Side-chain replacements in a nanobody against phosphoglycerate mutase

The binder covers a surface of an alphaproteobacterial phosphoglycerate mutase made mostly of loops and neighboring helices, reaching out to the end of the chain shown. It is a 117-residue nanobody, numbered sequentially rather than by an antibody scheme. All structures and effects described here are computed, not measured in the laboratory.

Target sequence: MAATIHLVRHGAHVEAGRVLTGRGSPLGLAPVGREQAAWAARRLTDVVRVETSPQRRTMETAAVIAEHFGLRQPFVADALDELDFGDWTGRAIADLADDPQWARWNEQRAVGQTPGGERMADAVARAVTHLEGLAQADWPGAIVCVSHADIIRGVVANYLGLSLDRVLAFDVDPGSITSLVVGDWGGHLLALNVHAG

Starting nanobody, the initial running best: QVQLVESGGGLVQAGDSLRLSCAASGRTLYLFSMGWFRQAPGKERERVASISTVVGETDYADSVKGRFTISRDNAKRTLYLQMNTLKPEDTAVYYCAALKDYGWDYWGQGTQVTVSS

Replacements are always in the binder. Tyr102Glu + Asp105Lys, both in CDR3, leaves computed binding about level, and the running best stays. Tyr102 packs against the target's Trp102, Asp150 and Leu168 and hydrogen bonds to the first two, whereas glutamate keeps only the Leu168 contact. Lys105 forms a salt bridge with target Asp171, where the like-charged aspartate had no steady partner. The gain and loss may cancel.

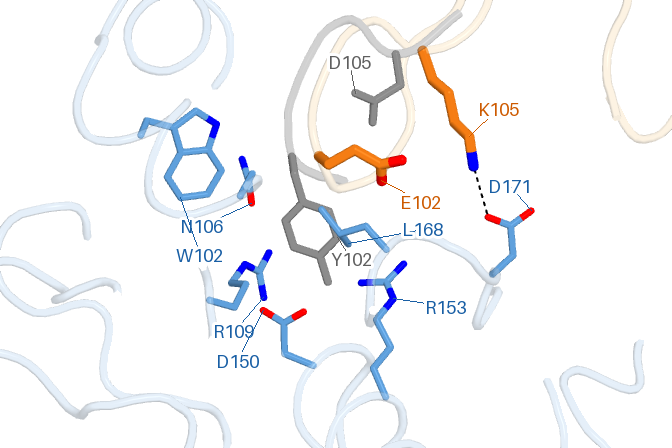
Tyr102Glu + Asp105Lys near target Trp102, Asp150, Leu168 and Asp171, with old side chains gray, new ones orange and target residues blue. In every panel, a dashed line is a polar contact in that particular model; the text goes by what most predictions agree on, which may be fewer bonds.

Tyr30Val + Asp101Tyr is predicted to destabilize the complex. In CDR1, Tyr30 lies against the target's Asp173, Pro174 and His195, hydrogen bonding to His195 and the Gly197 backbone. In CDR3, Asp101 pairs with target Arg9. The variant cannot be placed reliably, so its contacts are unknown, but valine lacks the reach and hydroxyl of the first residue and tyrosine lacks the charge of the second.

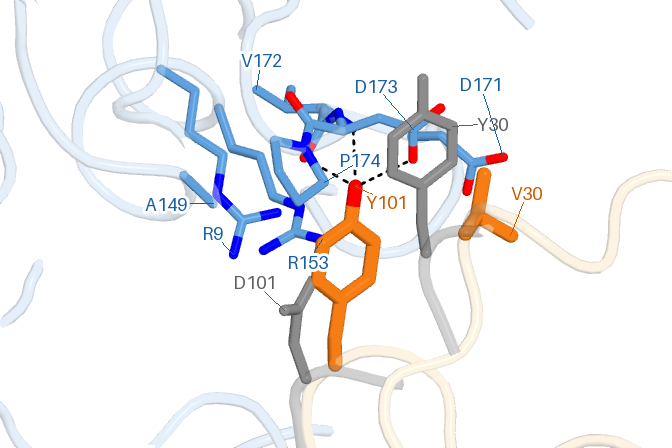
Tyr30Val + Asp101Tyr with target Arg9, Arg153, Asp173 and Pro174.

With Tyr30Arg + Tyr102Gln, computed binding goes down and the binding position is uncertain. Both new side chains can hydrogen bond, but neither has an aromatic ring to lay against target Pro174 or Trp102. Lost packing is a plausible cause.

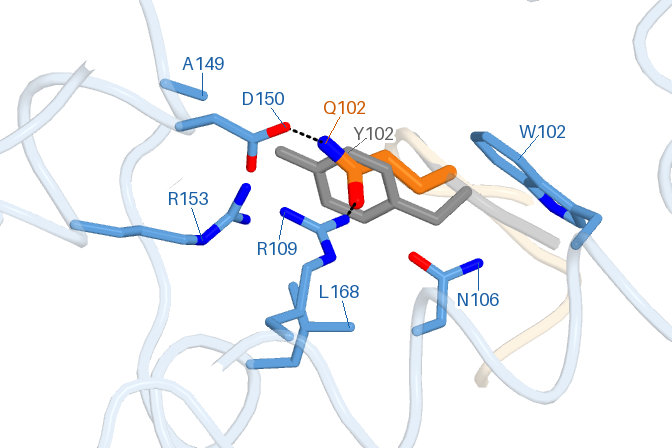
Tyr102Gln with target Trp102, Asp150 and Leu168.

Asp101Ser + Tyr106Arg also lowers computed binding, again without a dependable model. The binder's Tyr106, in CDR3, only grazes target Asp171. Arginine might suit that acid, but neutral serine cannot maintain the salt bridge to target Arg9, which may be the greater cost.

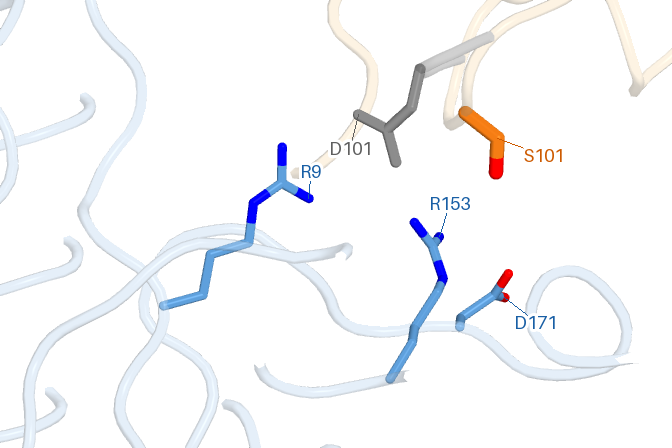
Asp101Ser with target Arg9, Arg153 and Asp171.

For Arg27Thr + Tyr102Ser, the prediction is a less stable complex with no settled arrangement. Arg27 in CDR1 forms salt bridges with the target's Asp171 and Asp173 and rests on His195. Threonine is short and uncharged, and serine gives up the ring at binder position 102, so either could be responsible.

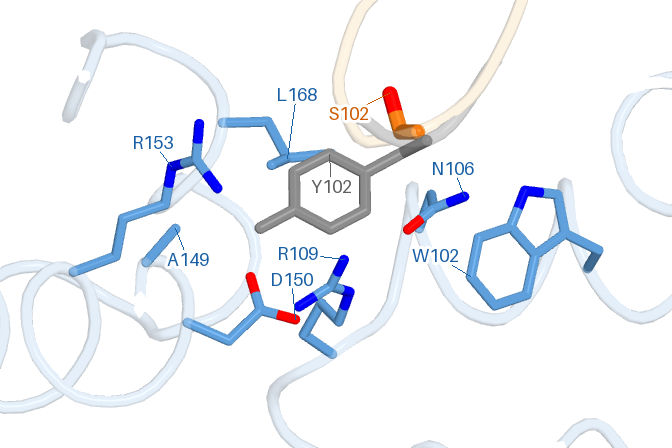
Tyr102Ser with target Trp102, Asp150 and Leu168.

Computed binding goes down with Tyr30Phe + Asp101Met, and the variant's placement is doubtful. Phenylalanine retains the ring but has no hydroxyl for hydrogen bonding near target His195 and Gly197. Methionine offers no charge to target Arg9. Polar interactions are probably lost at both sites.

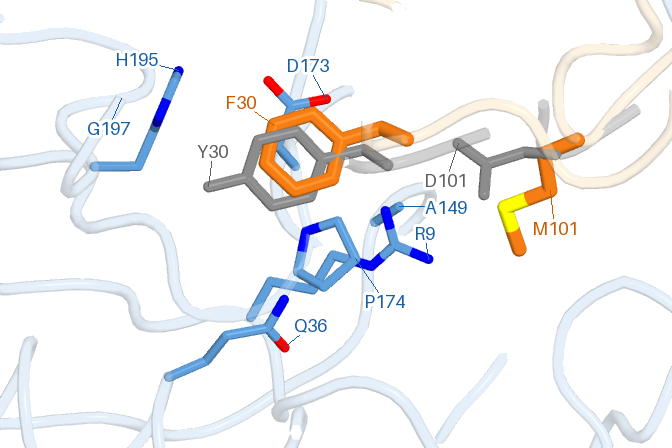
Tyr30Phe + Asp101Met with target Arg9, Asp173, Pro174, His195 and Gly197.

Gly103Leu + Asp105Lys, in CDR3, is predicted to stabilize the complex and becomes the running best. Neither original residue has a steady target contact. Leu103 brushes the target's Trp102, Asn106 and Leu168, and Lys105 pairs with Asp171. Meanwhile, binder Lys100 loses its own bridge to Asp171, and Tyr102 loses its backbone hydrogen bond to target Trp102 and its packing on Asp150. Added hydrophobic surface and the removal of an acid near an acidic patch may both help.

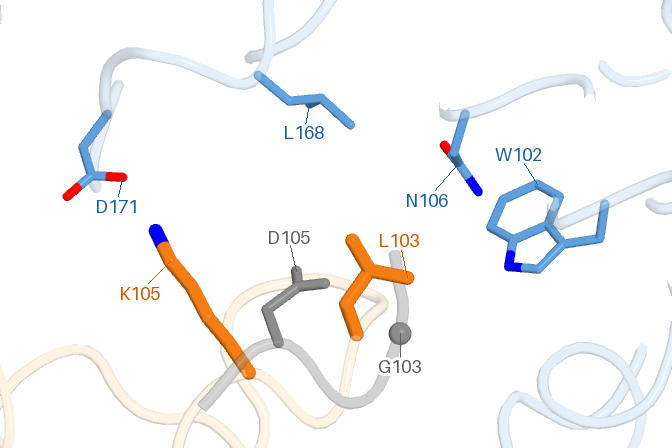
Gly103Leu + Asp105Lys with target Trp102, Asn106, Leu168 and Asp171.

Phe32Tyr + Ser52Asp sends computed binding sharply down and yields no trustworthy model. Phe32 in CDR1 sits against the target's Ala16 and Pro174, while Ser52 in CDR2 just reaches Ala16. An added hydroxyl or charge may be hard to accommodate beside these nonpolar residues.

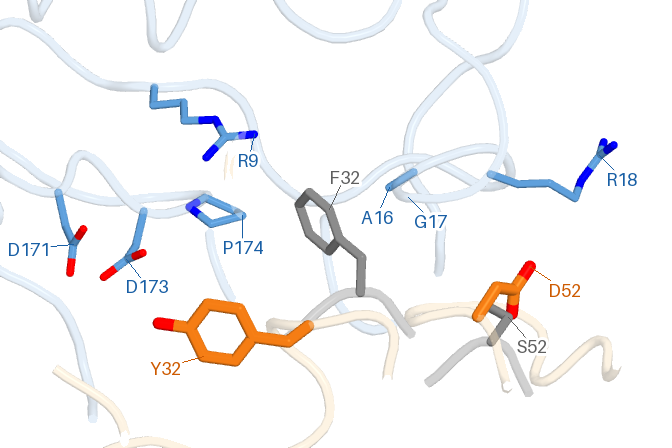
Phe32Tyr + Ser52Asp with target Ala16, Gly17, Arg18 and Pro174.

Tyr30Phe + Tyr102Phe is predicted to destabilize the complex greatly, leaving its geometry unresolved. In the running best, Tyr30 hydrogen bonds to target His195 and the Ala196 backbone, and Tyr102 packs against target Leu20, Ile93 and Trp102. Only the hydroxyls are removed, so at least one appears important. The hydrogen bonds point to Tyr30, though the paired change cannot establish that.

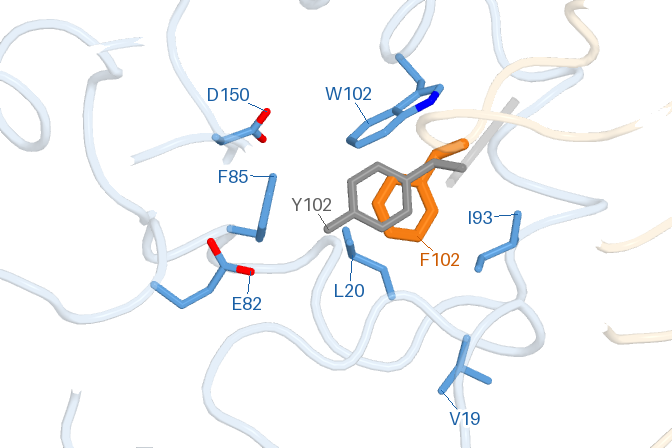
Tyr102Phe with target Leu20, Glu82, Ile93 and Trp102.

With Leu29Arg + Leu99Val, computed binding goes up substantially, and this variant takes over as the running best. In CDR1, Arg29 keeps leucine's packing on target Gly197 and adds a hydrogen bond to its backbone. In CDR3, Val99 still touches target Gly17 but no longer Ile93. Binder Ser33 gains packing and a hydrogen bond at Gly17, and Ser52 now meets target Arg18. The smaller valine may let the binder settle closer to this loop, although its share cannot be separated from the arginine's.

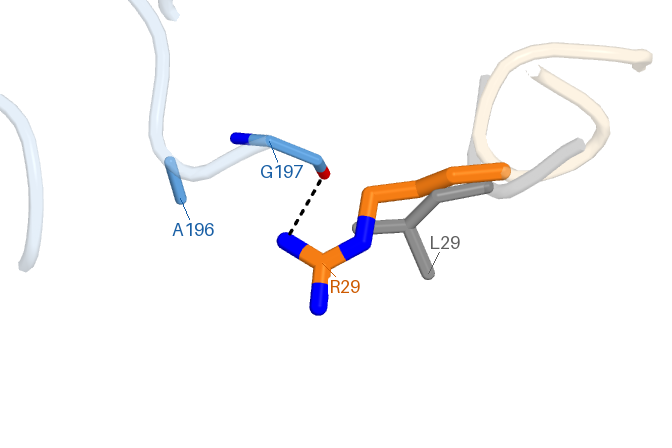
Leu29Arg with target Ala196 and Gly197.

A large drop in computed binding follows Arg27Tyr + Val99Thr. Tyr27 preserves arginine's hydrogen bond to target His195, packs on His195 and Gly197, and bonds to the Gly197 backbone. Thr99 leaves target Gly17 and only skims Ile93. Despite some new packing elsewhere, binder Tyr30 loses its hydrogen bond to His195, and Tyr102 loses one to target Glu82. Those losses, and one less positive charge near the target's aspartates, seem to outweigh the added contacts.

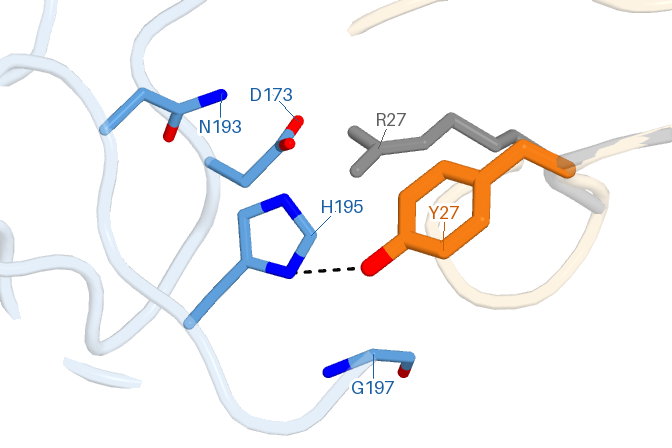
Arg27Tyr with target Asp173, Asn193, His195 and Gly197.

Phe32Ile + Ser33Asp, in CDR1, is predicted to be strongly destabilizing, and no convincing arrangement emerges. Phe32 covers the target's Ala16, Gly17 and Pro174, and Ser33 hydrogen bonds to the Gly17 backbone. Branched isoleucine may fit poorly where a flat ring lay, and aspartate may force a charge against the backbone.

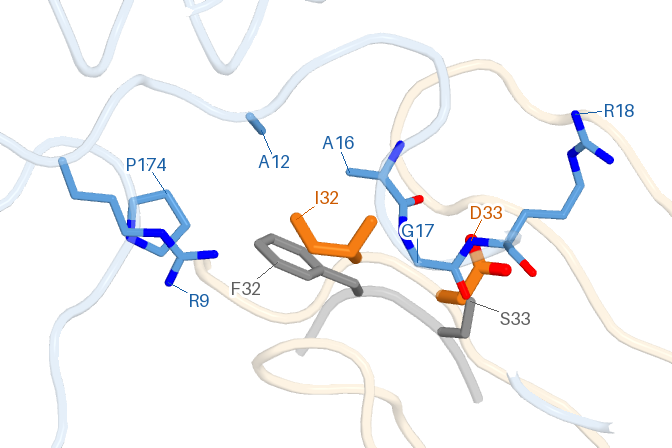
Phe32Ile + Ser33Asp with target Ala16, Gly17 and Pro174.

Ser33Ala + Glu57Tyr raises computed binding and is carried forward as the running best. Ala33 gives up the hydrogen bond to target Gly17 but keeps the packing. In CDR2, Tyr57 still lies against target Arg18, without glutamate's salt bridge. Elsewhere, binder Phe37 meets target Ala97, Val99 reaches Ile93, and Trp104 hydrogen bonds to the Ile93 backbone, while Phe32 leaves Gly17 and Ser52 leaves Arg18. Aromatic rings can sit favorably against arginine, but the improvement may also come from closer contact with the helix carrying Ile93.

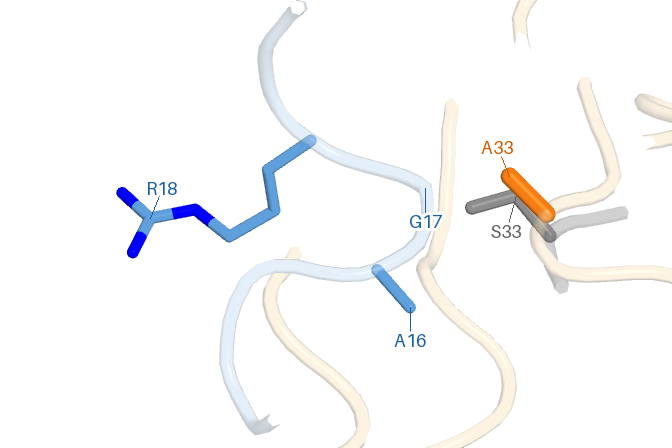
Ser33Ala with target Ala16, Gly17 and Arg18.

Computed binding goes far down with Asp101Trp + Trp104Val, both in CDR3, and the new contacts cannot be read reliably. Asp101 now bridges the target's Arg9 and Arg153, and Trp104 spreads over Ile93, Ala94 and Ala97. The variant puts uncharged bulk at the arginines and shrinks the side chain covering the helix, and either change could be costly.

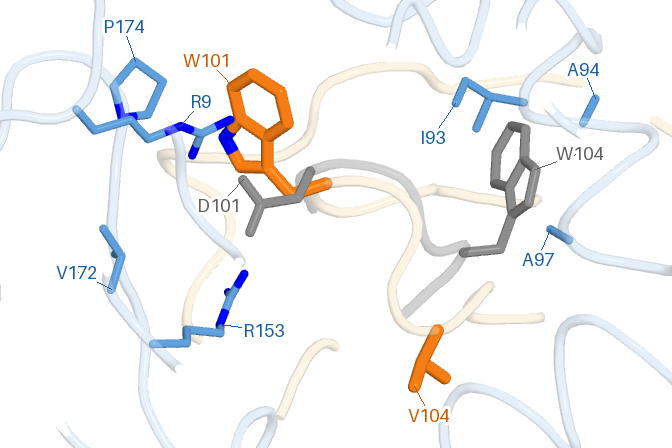
Asp101Trp + Trp104Val with target Arg9, Arg153, Ile93, Ala94 and Ala97.

Arg29Pro + Asp101Leu is likewise predicted to destabilize the complex severely, with no credible placement. Proline cannot donate arginine's hydrogen bond to target Gly197 and may distort CDR1. Leucine resembles aspartate in shape but would leave target Arg9 and Arg153 without this countercharge.

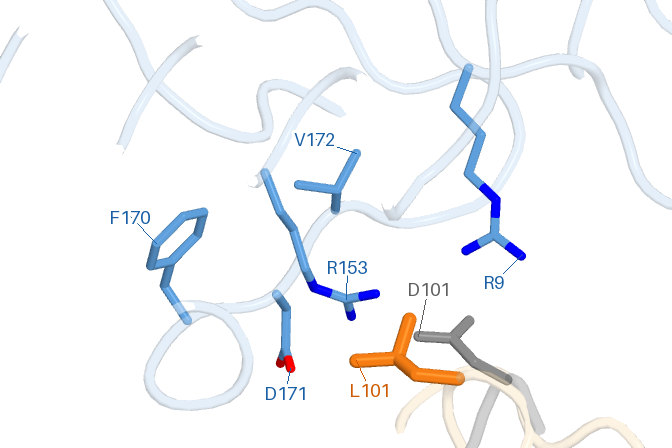
Asp101Leu, laid onto the earlier design's pose, with target Arg9, Arg153 and Asp171.

Asp101Glu + Leu103Phe brings a steep fall in computed binding. Glu101 keeps both salt bridges and adds packing on target Arg153. Phe103 retains target Asn106 but trades Trp102 for Leu168. Binder Phe32 and Tyr102 gain contacts, while Arg27 loses its hydrogen bond to target His195, Phe37 leaves Ala97, and Trp104 loses its bond to the Ile93 backbone. The larger side chains may shift the binder, though the contacts do not fully explain so big a fall.

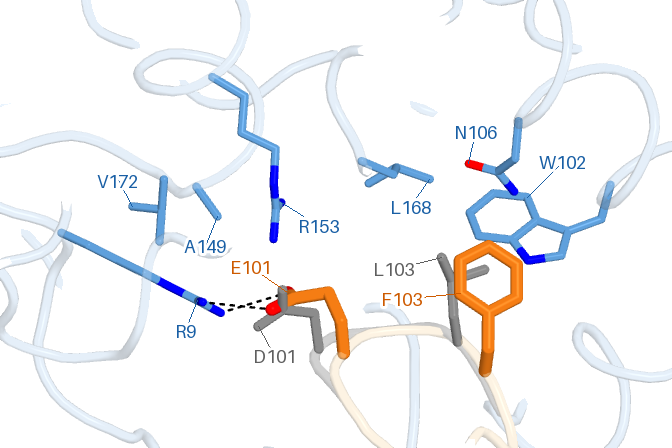
Asp101Glu + Leu103Phe with target Arg9, Arg153, Trp102, Asn106 and Leu168.

The best design overall carries Leu29Arg + Ser33Ala + Glu57Tyr + Leu99Val + Gly103Leu + Asp105Lys. It is predicted to bind far better than the start, with moderate confidence in the modelled interface.

Final sequence: QVQLVESGGGLVQAGDSLRLSCAASGRTRYLFAMGWFRQAPGKERERVASISTVVGYTDYADSVKGRFTISRDNAKRTLYLQMNTLKPEDTAVYYCAAVKDYLWKYWGQGTQVTVSS

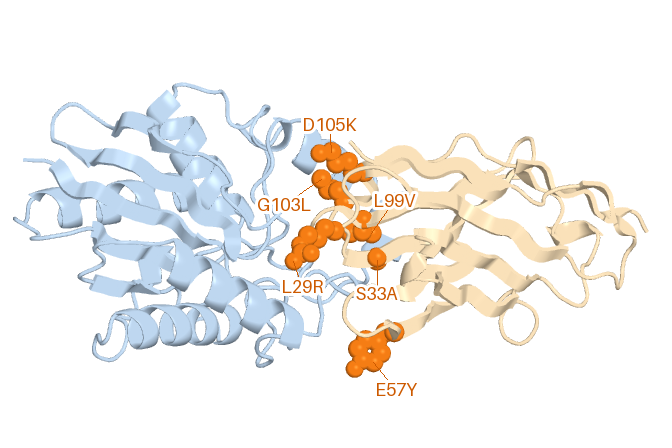
The whole final complex, with the target pale blue, the binder pale orange and side chains that differ from the start as orange spheres.

The predictions favor a binder that matches both charged patches on this target. Aspartate at binder position 101 meets target Arg9 and Arg153, while Arg27 and Lys100 face target Asp171 and Asp173. Lys105 comes with an improvement, although its salt bridge is absent from the final model. At the end of the target chain, the preferred residues combine packing with hydrogen bonding: Tyr30 at His195 and Gly197, and Arg29 at Gly197.

Aromatic side chains carry much of the rest. Binder Phe32 covers target Ala16 and Pro174, Tyr57 lies on Arg18, Tyr102 packs against Leu20, Phe85 and Trp102 while bonding to Glu82, and Trp104 covers Ile93, Ala94 and Ala97. The framework's Phe37 and Arg47 also engage that helix, the latter through a salt bridge to target Asp95. Modest nonpolar side chains are favored at binder positions 33, 99 and 103.

The predictions argue against neutralizing or lengthening binder Asp101, replacing Tyr30 or Arg27, shrinking Trp104, and placing acids beside target Ala16 and Gly17. Every variant changes two residues, so these preferences are inferences from pairs, best supported at positions 30 and 101, where several different replacements all accompany lower computed binding.